# Side-chain changes in a minibinder against an alpha/beta fold hydrolase

The target was an alpha/beta fold hydrolase: MARSWPRRGHAHRKVGHGELPERGENRRARQPRPYASGSVSPTPASRDLPMYGEETSAAPKKIHSGFVDLGALRVHHMHGGRGTPVVFIHGLGSSGYMEWRYNLEPFATRHRVLAPDLPGYGRTDKPRVRYTIPYFARFVRRYMHDCGLRSAAVIGASLGGRIALELALEEPKLVRKLVLVNTLGLGRPQVRIAQMAYGLVTIPRVGEAVMGFARDALSWAPRTIIRRVAARYSGASADLSRTMDDAYLDDLREMYATDGFHNAYLSTVRALVNPRALLGGHHDVTRRLNELKIPVQLIWGADDPLFPLAHAERAHTLIERSQLAVIDGAGHTPQAERPEEFNRVLHRFLDG

The starting minibinder was: MISEENFEKMLKLYGQYIEAIESGDRSRRRILSVFLFAFLQYAIALANMPEDKQSEVLDLYDDRFDRVFDGDFDEDDLEDFFDDLDDI

This is the structural model for those sequences.
Amino acid sequence: MARSWPRRGHAHRKVGHGELPERGENRRARQPRPYASGSVSPTPASRDLPMYGEETSAAPKKIHSGFVDLGALRVHHMHGGRGTPVVFIHGLGSSGYMEWRYNLEPFATRHRVLAPDLPGYGRTDKPRVRYTIPYFARFVRRYMHDCGLRSAAVIGASLGGRIALELALEEPKLVRKLVLVNTLGLGRPQVRIAQMAYGLVTIPRVGEAVMGFARDALSWAPRTIIRRVAARYSGASADLSRTMDDAYLDDLREMYATDGFHNAYLSTVRALVNPRALLGGHHDVTRRLNELKIPVQLIWGADDPLFPLAHAERAHTLIERSQLAVIDGAGHTPQAERPEEFNRVLHRFLDG
Amino acid sequence: MISEENFEKMLKLYGQYIEAIESGDRSRRRILSVFLFAFLQYAIALANMPEDKQSEVLDLYDDRFDRVFDGDFDEDDLEDFFDDLDDI
Repeated sequence: MARSWPRRGHAHRKVGHGELPERGENRRARQPRPYASGSVSPTPASRDLPMYGEETSAAPKKIHSGFVDLGALRVHHMHGGRGTPVVFIHGLGSSGYMEWRYNLEPFATRHRVLAPDLPGYGRTDKPRVRYTIPYFARFVRRYMHDCGLRSAAVIGASLGGRIALELALEEPKLVRKLVLVNTLGLGRPQVRIAQMAYGLVTIPRVGEAVMGFARDALSWAPRTIIRRVAARYSGASADLSRTMDDAYLDDLREMYATDGFHNAYLSTVRALVNPRALLGGHHDVTRRLNELKIPVQLIWGADDPLFPLAHAERAHTLIERSQLAVIDGAGHTPQAERPEEFNRVLHRFLDG
Repeated sequence: MISEENFEKMLKLYGQYIEAIESGDRSRRRILSVFLFAFLQYAIALANMPEDKQSEVLDLYDDRFDRVFDGDFDEDDLEDFFDDLDDI
């Protein structure tokens, strides 16, 4: 439970200073890297992954937290199940679990499900590199290779959709089917205010300031206030107790407090949001969409204030083998806001 | 729409946030961090609101600025502020 906001009686609120623990003392639902040292058999974590089609899990619907090593990069992922592989790619400021927690287990019966944390996010290492779309796409390619995948269905949300798109365009043999969920880069951003706000984050020192007070706010604000703010991204039928439940908010707080996250976040935004990108520069890939020859499913929350439905509709006209599903009453994260409908669309596409 | 005046006001509050960090004023630091964070999140989310709703949100921020700036704004005031935002 988040710490309750102290009520001001009069002028005596010095009790409780230092009671907001640092990352290590905040006994949230997650343990630091429990798979890496405490539960591992003699084989390295990356070699503990089942070979494709050789699932040894006792429960085919169970999803597990684990680590794999990609050279010097230690990667956290959610994984499980048996069958044809499916890779889920999270968006900015998220993780595999945070983004896809309602969407992984339903697919584990017929699929090998994989949801890595991108470099700089979640529990994956946060090296000091330029966090660009090509960098993330190369990461996903290497991750797939080291997990033994010759190809997979790839599902991406928001930034993760843009990464999945990049992978499909650059390495078409790796992506058997593509799913784009409220995806960045499919048109001119509608929102001048959001363009200006993200543009300010790219200014040196301003971005660092924003991350500083965001960490403070997330650590000290009551969960109810955080949910109120988040409601403006959500659709009319969203249940915020589900989309922003306590486990989600605990993970968010932990990530914002983790060393290297602020740098990765700012580097990502600075690579995406520059004057040319705000005007439809390097991030807009609509001119390349006709190169996609694989099956594509677009899934869009109708109420998304960040990426309007028109982006999906345009992409649908440009991608020859595409289908578009619009989820009424959902906003930016339909996979969490309307998971039953989202999963139904995804099942139909993956199994068809 | 967020104006130049709105940004100037937020920069003044950011200056106070830095002062609160430097002086160890944890209560002030907490209030300012939430107010500043909420402003940026609402600025991002305003895109799909009708223009009159956008103006109501920004007017509410303007209405509360002086109290926040003067330090006459506690946790109960912050809760009331979010209650008012919910009504928009």

All structures and binding effects described here were computed, and only experiments could confirm them.

## Mutant 1

Arg26Leu + Phe37Trp + Ala38Asp was predicted to leave binding about unchanged, so the starting sequence remained the working design. In the binder's second helix, Trp37 reached target Val229 but left Leu218, and Asp38 formed a salt bridge with target Arg232. Binder Tyr42 and Leu85 lost their hydrogen bonds to that arginine, perhaps offsetting the gain.

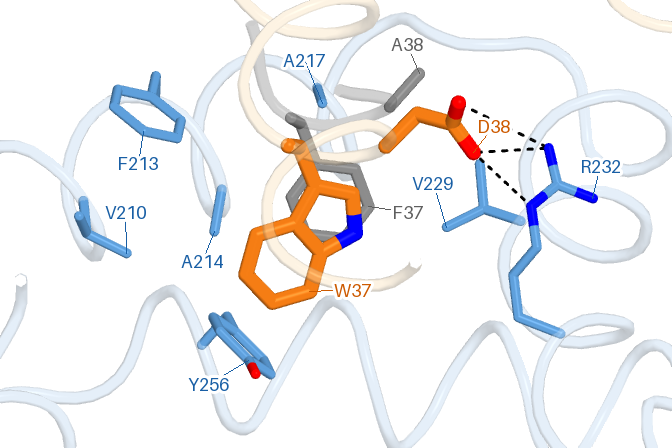
Phe37Trp and Ala38Asp near target Phe213, Val229 and Arg232, with old side chains gray, new ones orange and target residues blue. Here and below, any dashes link polar atoms that lie close in one sampled model; the text follows the consensus of the predictions, so the two can differ.

## Mutant 2

Tyr17Ala + Leu40Lys + Tyr42Phe + Asp86Pro was computed to be unfavorable. Ala17 lost tyrosine's hydrogen bonds to target Gly212 and Asp216, Phe42 lost the bond to Arg232, and Pro86 gave up a salt bridge to Arg228. The binder sat differently, with the charged Lys40 away from the target's nonpolar Val210 and Phe213.

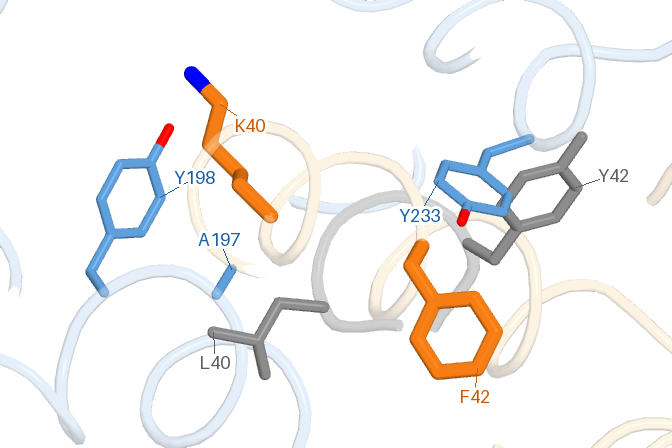
Leu40Lys and Tyr42Phe near target Ala197, Tyr198 and Tyr233, with the old binder superimposed on the new pose.

## Mutant 3

Phe37Trp + Ala38Asp + Tyr42His + Ala43Ile was predicted to improve binding and became the working design. The larger Trp37 kept phenylalanine's contacts and added target Ile226 and Val229. Asp38 and His42 both bonded to target Arg232, while Ile43 rested against target Ala197. Because Trp37 and Asp38 brought no net gain in mutant 1, the benefit probably depended on the accompanying changes.

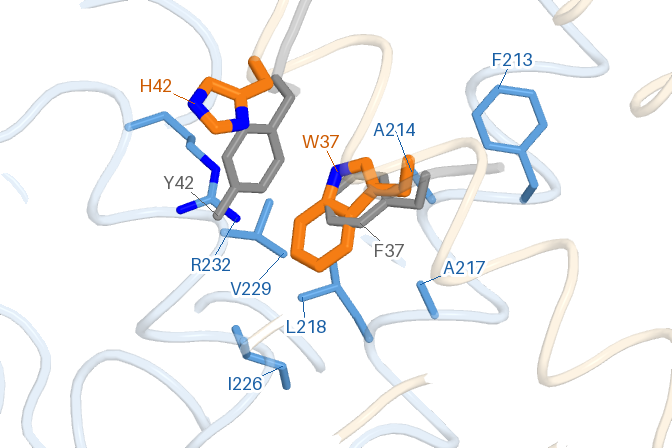
Phe37Trp and Tyr42His with target Leu218, Ile226, Val229 and Arg232.

## Mutant 4

Ser3Thr + Phe7His + Gln41Phe was predicted to impair binding. Binder positions 3 and 7 made no lasting target contact before or after. Phe41 still touched target Tyr233 but lost glutamine's hydrogen bond to it and the contact with Val229, suggesting that a polar side chain suited this site.

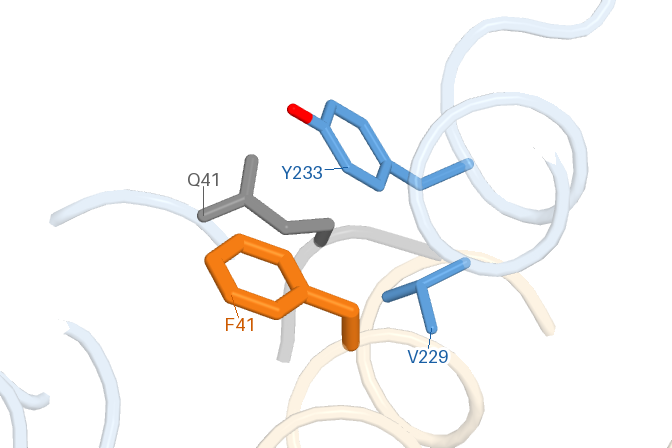
Gln41Phe beside target Val229 and Tyr233.

## Mutant 5

Val34Ser + Glu79Ile + Asp83Asn was computed to be strongly unfavorable. The binder could not be placed reliably, leaving its new contacts unknown. Previously, Val34 had touched target Ala217, while Glu79 and Asp83 in the fourth helix had paired with target Arg228. Removing those negative charges plausibly contributed.

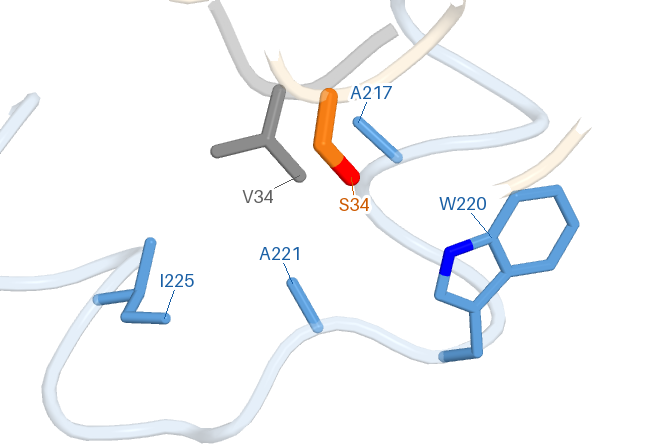
Val34Ser near target Ala217 and Trp220.

## Mutant 6

For Ser33Arg + Leu40Ile + Phe82Arg + Asp86Asn, the prediction was greatly impaired binding, with no dependable model of the complex. Ser33 had nestled against target Phe213, Asp216 and Ala217, where arginine may not fit. Arg82 and Asn86 would also make the binder's surface more positive opposite target Arg228.

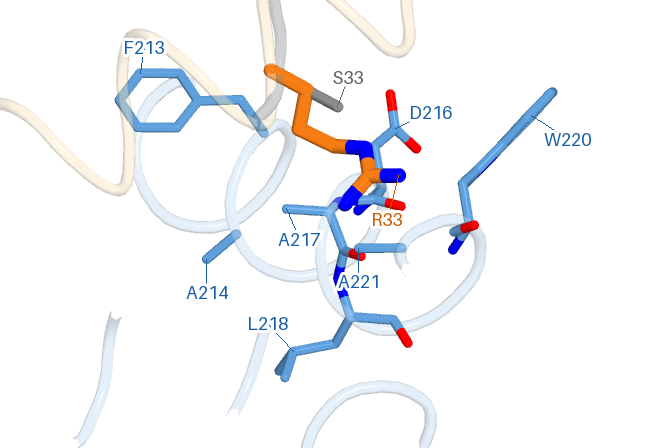
Ser33Arg superimposed on the earlier pose, near target Phe213, Asp216 and Ala217.

## Mutant 7

Ile21Val + Arg26Leu + Gln41Asn was computed to be favorable and was carried forward. The shorter Asn41 preserved the hydrogen bond to target Tyr233, Leu26 largely withdrew from target Trp220, and position 21 stayed outside the interface. The binder shifted, gaining packing against target Gln190, Ile193 and Met196 while losing some elsewhere. No single contact explained the improvement.

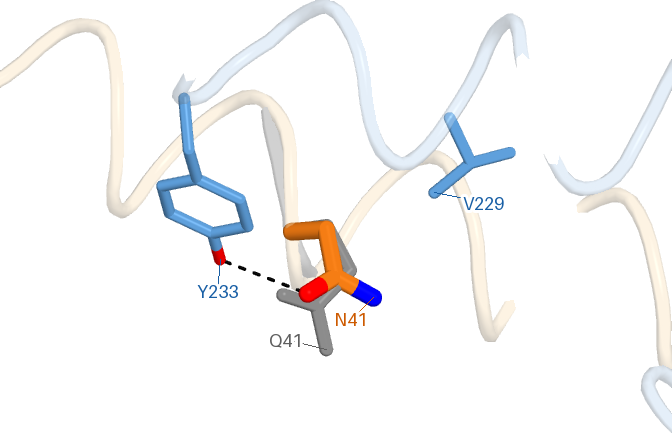
Gln41Asn beside target Val229 and Tyr233, with the old binder superimposed on the new pose.

## Mutant 8

Glu22Asp + Ile44Glu + Asp83Arg + Asp86Leu was predicted to impair binding severely. Glu44 gained a salt bridge to target Arg232, and position 22 remained out of contact. However, Arg83 and Leu86 abandoned the salt bridges to target Arg228, again suggesting that it needed acidic partners.

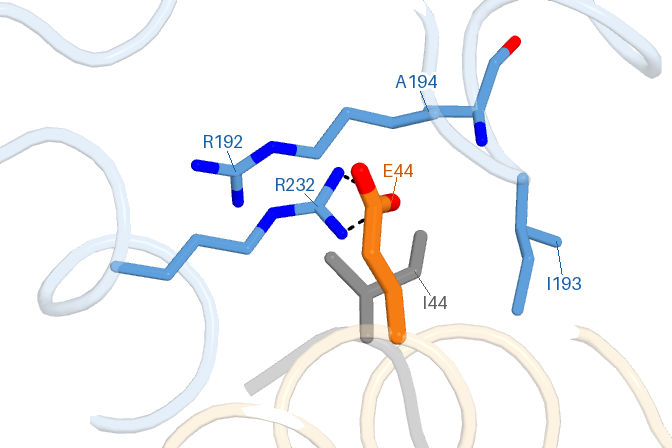
Ile44Glu near target Ile193, Ala194 and Arg232, with the old binder superimposed on the new pose.

## Mutant 9

The computed effect of Ile2Ser + Asn48Ser + Asp86Glu was unfavorable. Ser2 lost contact with target Arg192. In a binder loop, Asn48 had hydrogen-bonded to target Gln190 and the backbone of Pro305 and Leu306, whereas the shorter serine reached only Pro305. Glu86 retained its salt bridge, so the serines were the likelier cause.

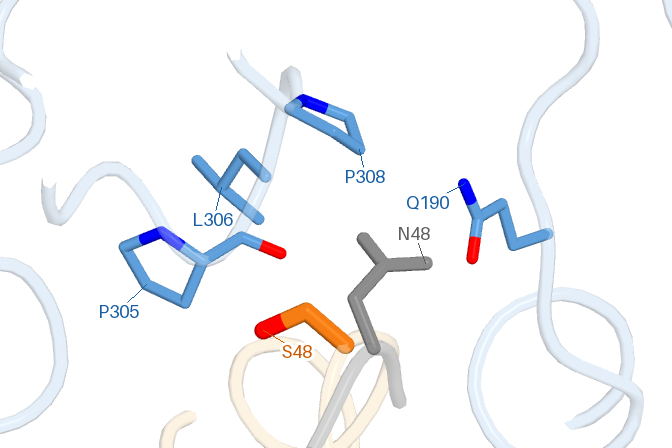
Asn48Ser with target Gln190, Pro305 and Leu306.

## Mutant 10

Tyr17Phe + Leu26Phe + Ser27Phe + Phe82Asp was computed to be highly unfavorable. Lacking a hydroxyl, Phe17 lost the hydrogen bonds to target Gly212 and Asp216. Asp82 paired with target Arg228 but surrendered the ring's packing against Ile225 and Val229. These losses apparently outweighed both the new salt bridge and the contact of Phe26 with target Trp220.

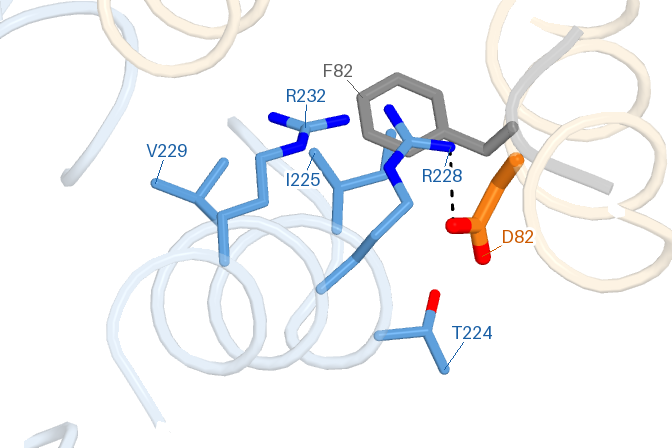
Phe82Asp beside target Ile225, Arg228 and Val229.

## Mutant 11

Leu26Arg + Asp38Ala + His42Tyr, a return to the starting residues at these positions, was predicted to impair binding. Ala38 could not form a salt bridge with target Arg232, and Tyr42 lay against that arginine without histidine's hydrogen bond. This supported a role for the Asp38 and His42 pair without isolating either.

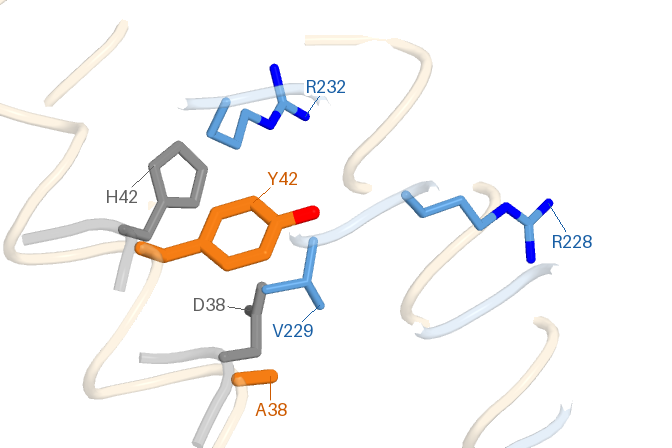
His42Tyr and Asp38Ala near target Val229 and Arg232.

## Mutant 12

Ile2Arg + Ser33Asn + Asn48Asp + Leu85Thr was predicted to impair binding greatly, although Asn33 and Thr85 made new hydrogen bonds. Arg2 left target Arg192, and Asp48 lost the backbone bonds to target Pro305 and Leu306, perhaps because a carboxylate cannot donate hydrogen bonds. As the binder shifted, its Tyr17 also lost the bond to target Gly212.

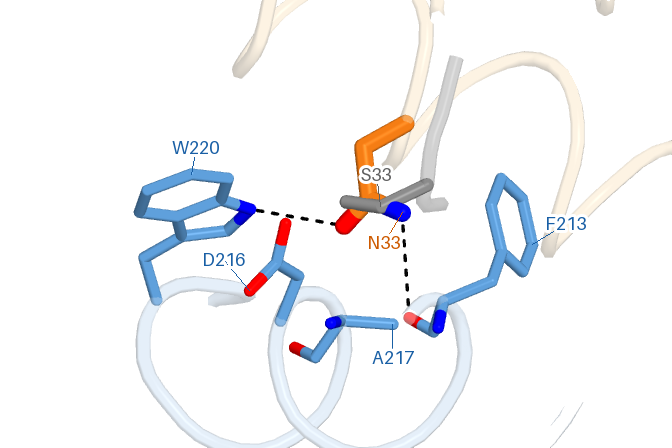
Ser33Asn with target Phe213, Asp216 and Ala217.

## Mutant 13

Tyr14Ile + Ser27Glu + Leu40Gln was computed to be strongly favorable and became the working design. In the first helix, Ile14 traded contact with target Ala209 for Val206 and Phe213. Gln40 touched target Phe213 instead of Val210, and Glu27 made no lasting contact. Binder Ile2, Glu4 and Leu11 gained packing against target Ile193, Met196 and Leu200, respectively. The first helix may thus have sat better on this nonpolar surface, though no change was tested alone.

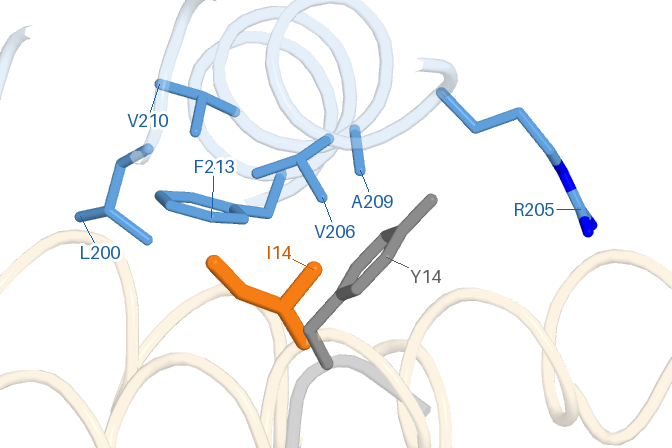
Tyr14Ile among target Val206, Ala209 and Phe213.

## Mutant 14

With Arg29Leu + Gln40Ser + Ala45Phe, predicted binding was severely impaired. Leu29 lost the salt bridge to target Asp216, while Ser40 still touched target Phe213. Phe45 reached target Leu306, but binder Asn41 lost its packing and backbone hydrogen bond with target Tyr233, possibly through crowding by the new ring.

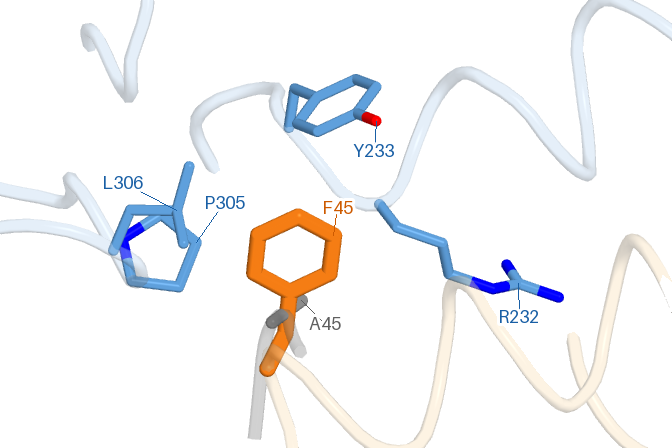
Ala45Phe against target Arg232, Tyr233, Pro305 and Leu306.

## Mutant 15

Ile14Val + Asp38Glu + Asn48His was computed to be unfavorable. Glu38 preserved the salt bridge to target Arg232, and His48 the backbone bond to target Leu306. The smaller Val14 only grazed target Val206 and Phe213, making reduced nonpolar packing a plausible cause.

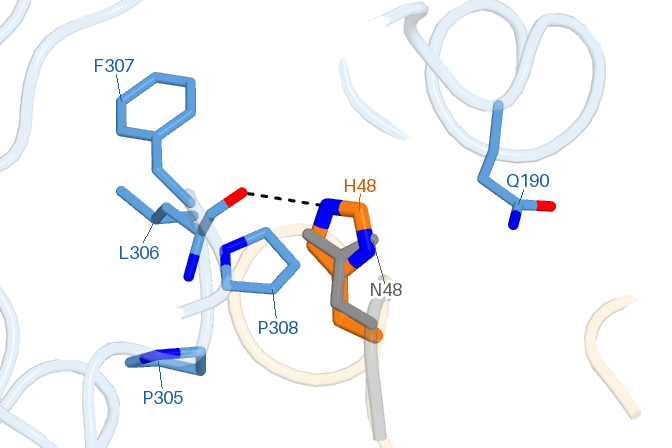
Asn48His near target Pro305, Leu306 and Pro308.

## The resulting design

The best design was mutant 13, which retained the changes from mutants 3 and 7 and was predicted to bind far better than the start.

Its sequence was: MISEENFEKMLKLIGQYIEAVESGDLERRRILSVFLWDFQNHIIALANMPEDKQSEVLDLYDDRFDRVFDGDFDEDDLEDFFDDLDDI

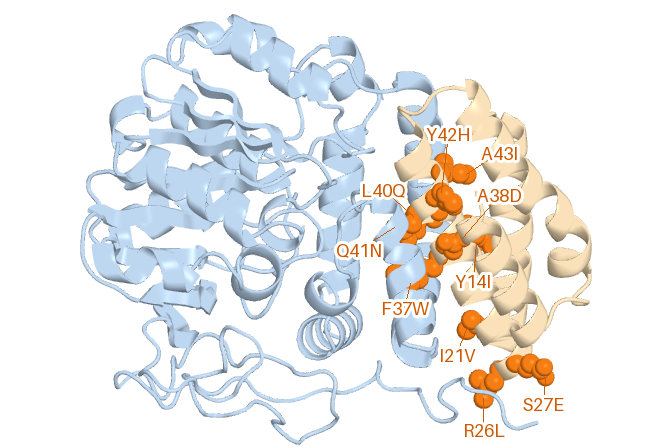
The whole final complex, with the target pale blue, the binder pale orange and side chains that differ from the start as orange spheres.

## What this target wants from a binder

The predictions favored nonpolar packing against the target's helices: binder Ile14 on Val206 and Phe213, a large aromatic residue at binder position 37 between Phe213 and Val229, and binder Phe82 on Ile225 and Val229. Around this core, they favored complementary polar groups on the binder: Tyr17 and Arg29 for target Asp216, Asp38 and His42 for target Arg232, and acids at 79, 83 and 86 for target Arg228. Asparagines at binder positions 41 and 48 supplied hydrogen bonds to target Tyr233 and the Leu306 backbone.

The predictions disfavored mutants that added bulk at binder positions 33 or 45, shortened Ile14, removed the Tyr17 hydroxyl, made position 41 aromatic, charged position 82 or stripped acids from the fourth helix. Because every mutant combined several changes, these preferences for individual positions remain inferences.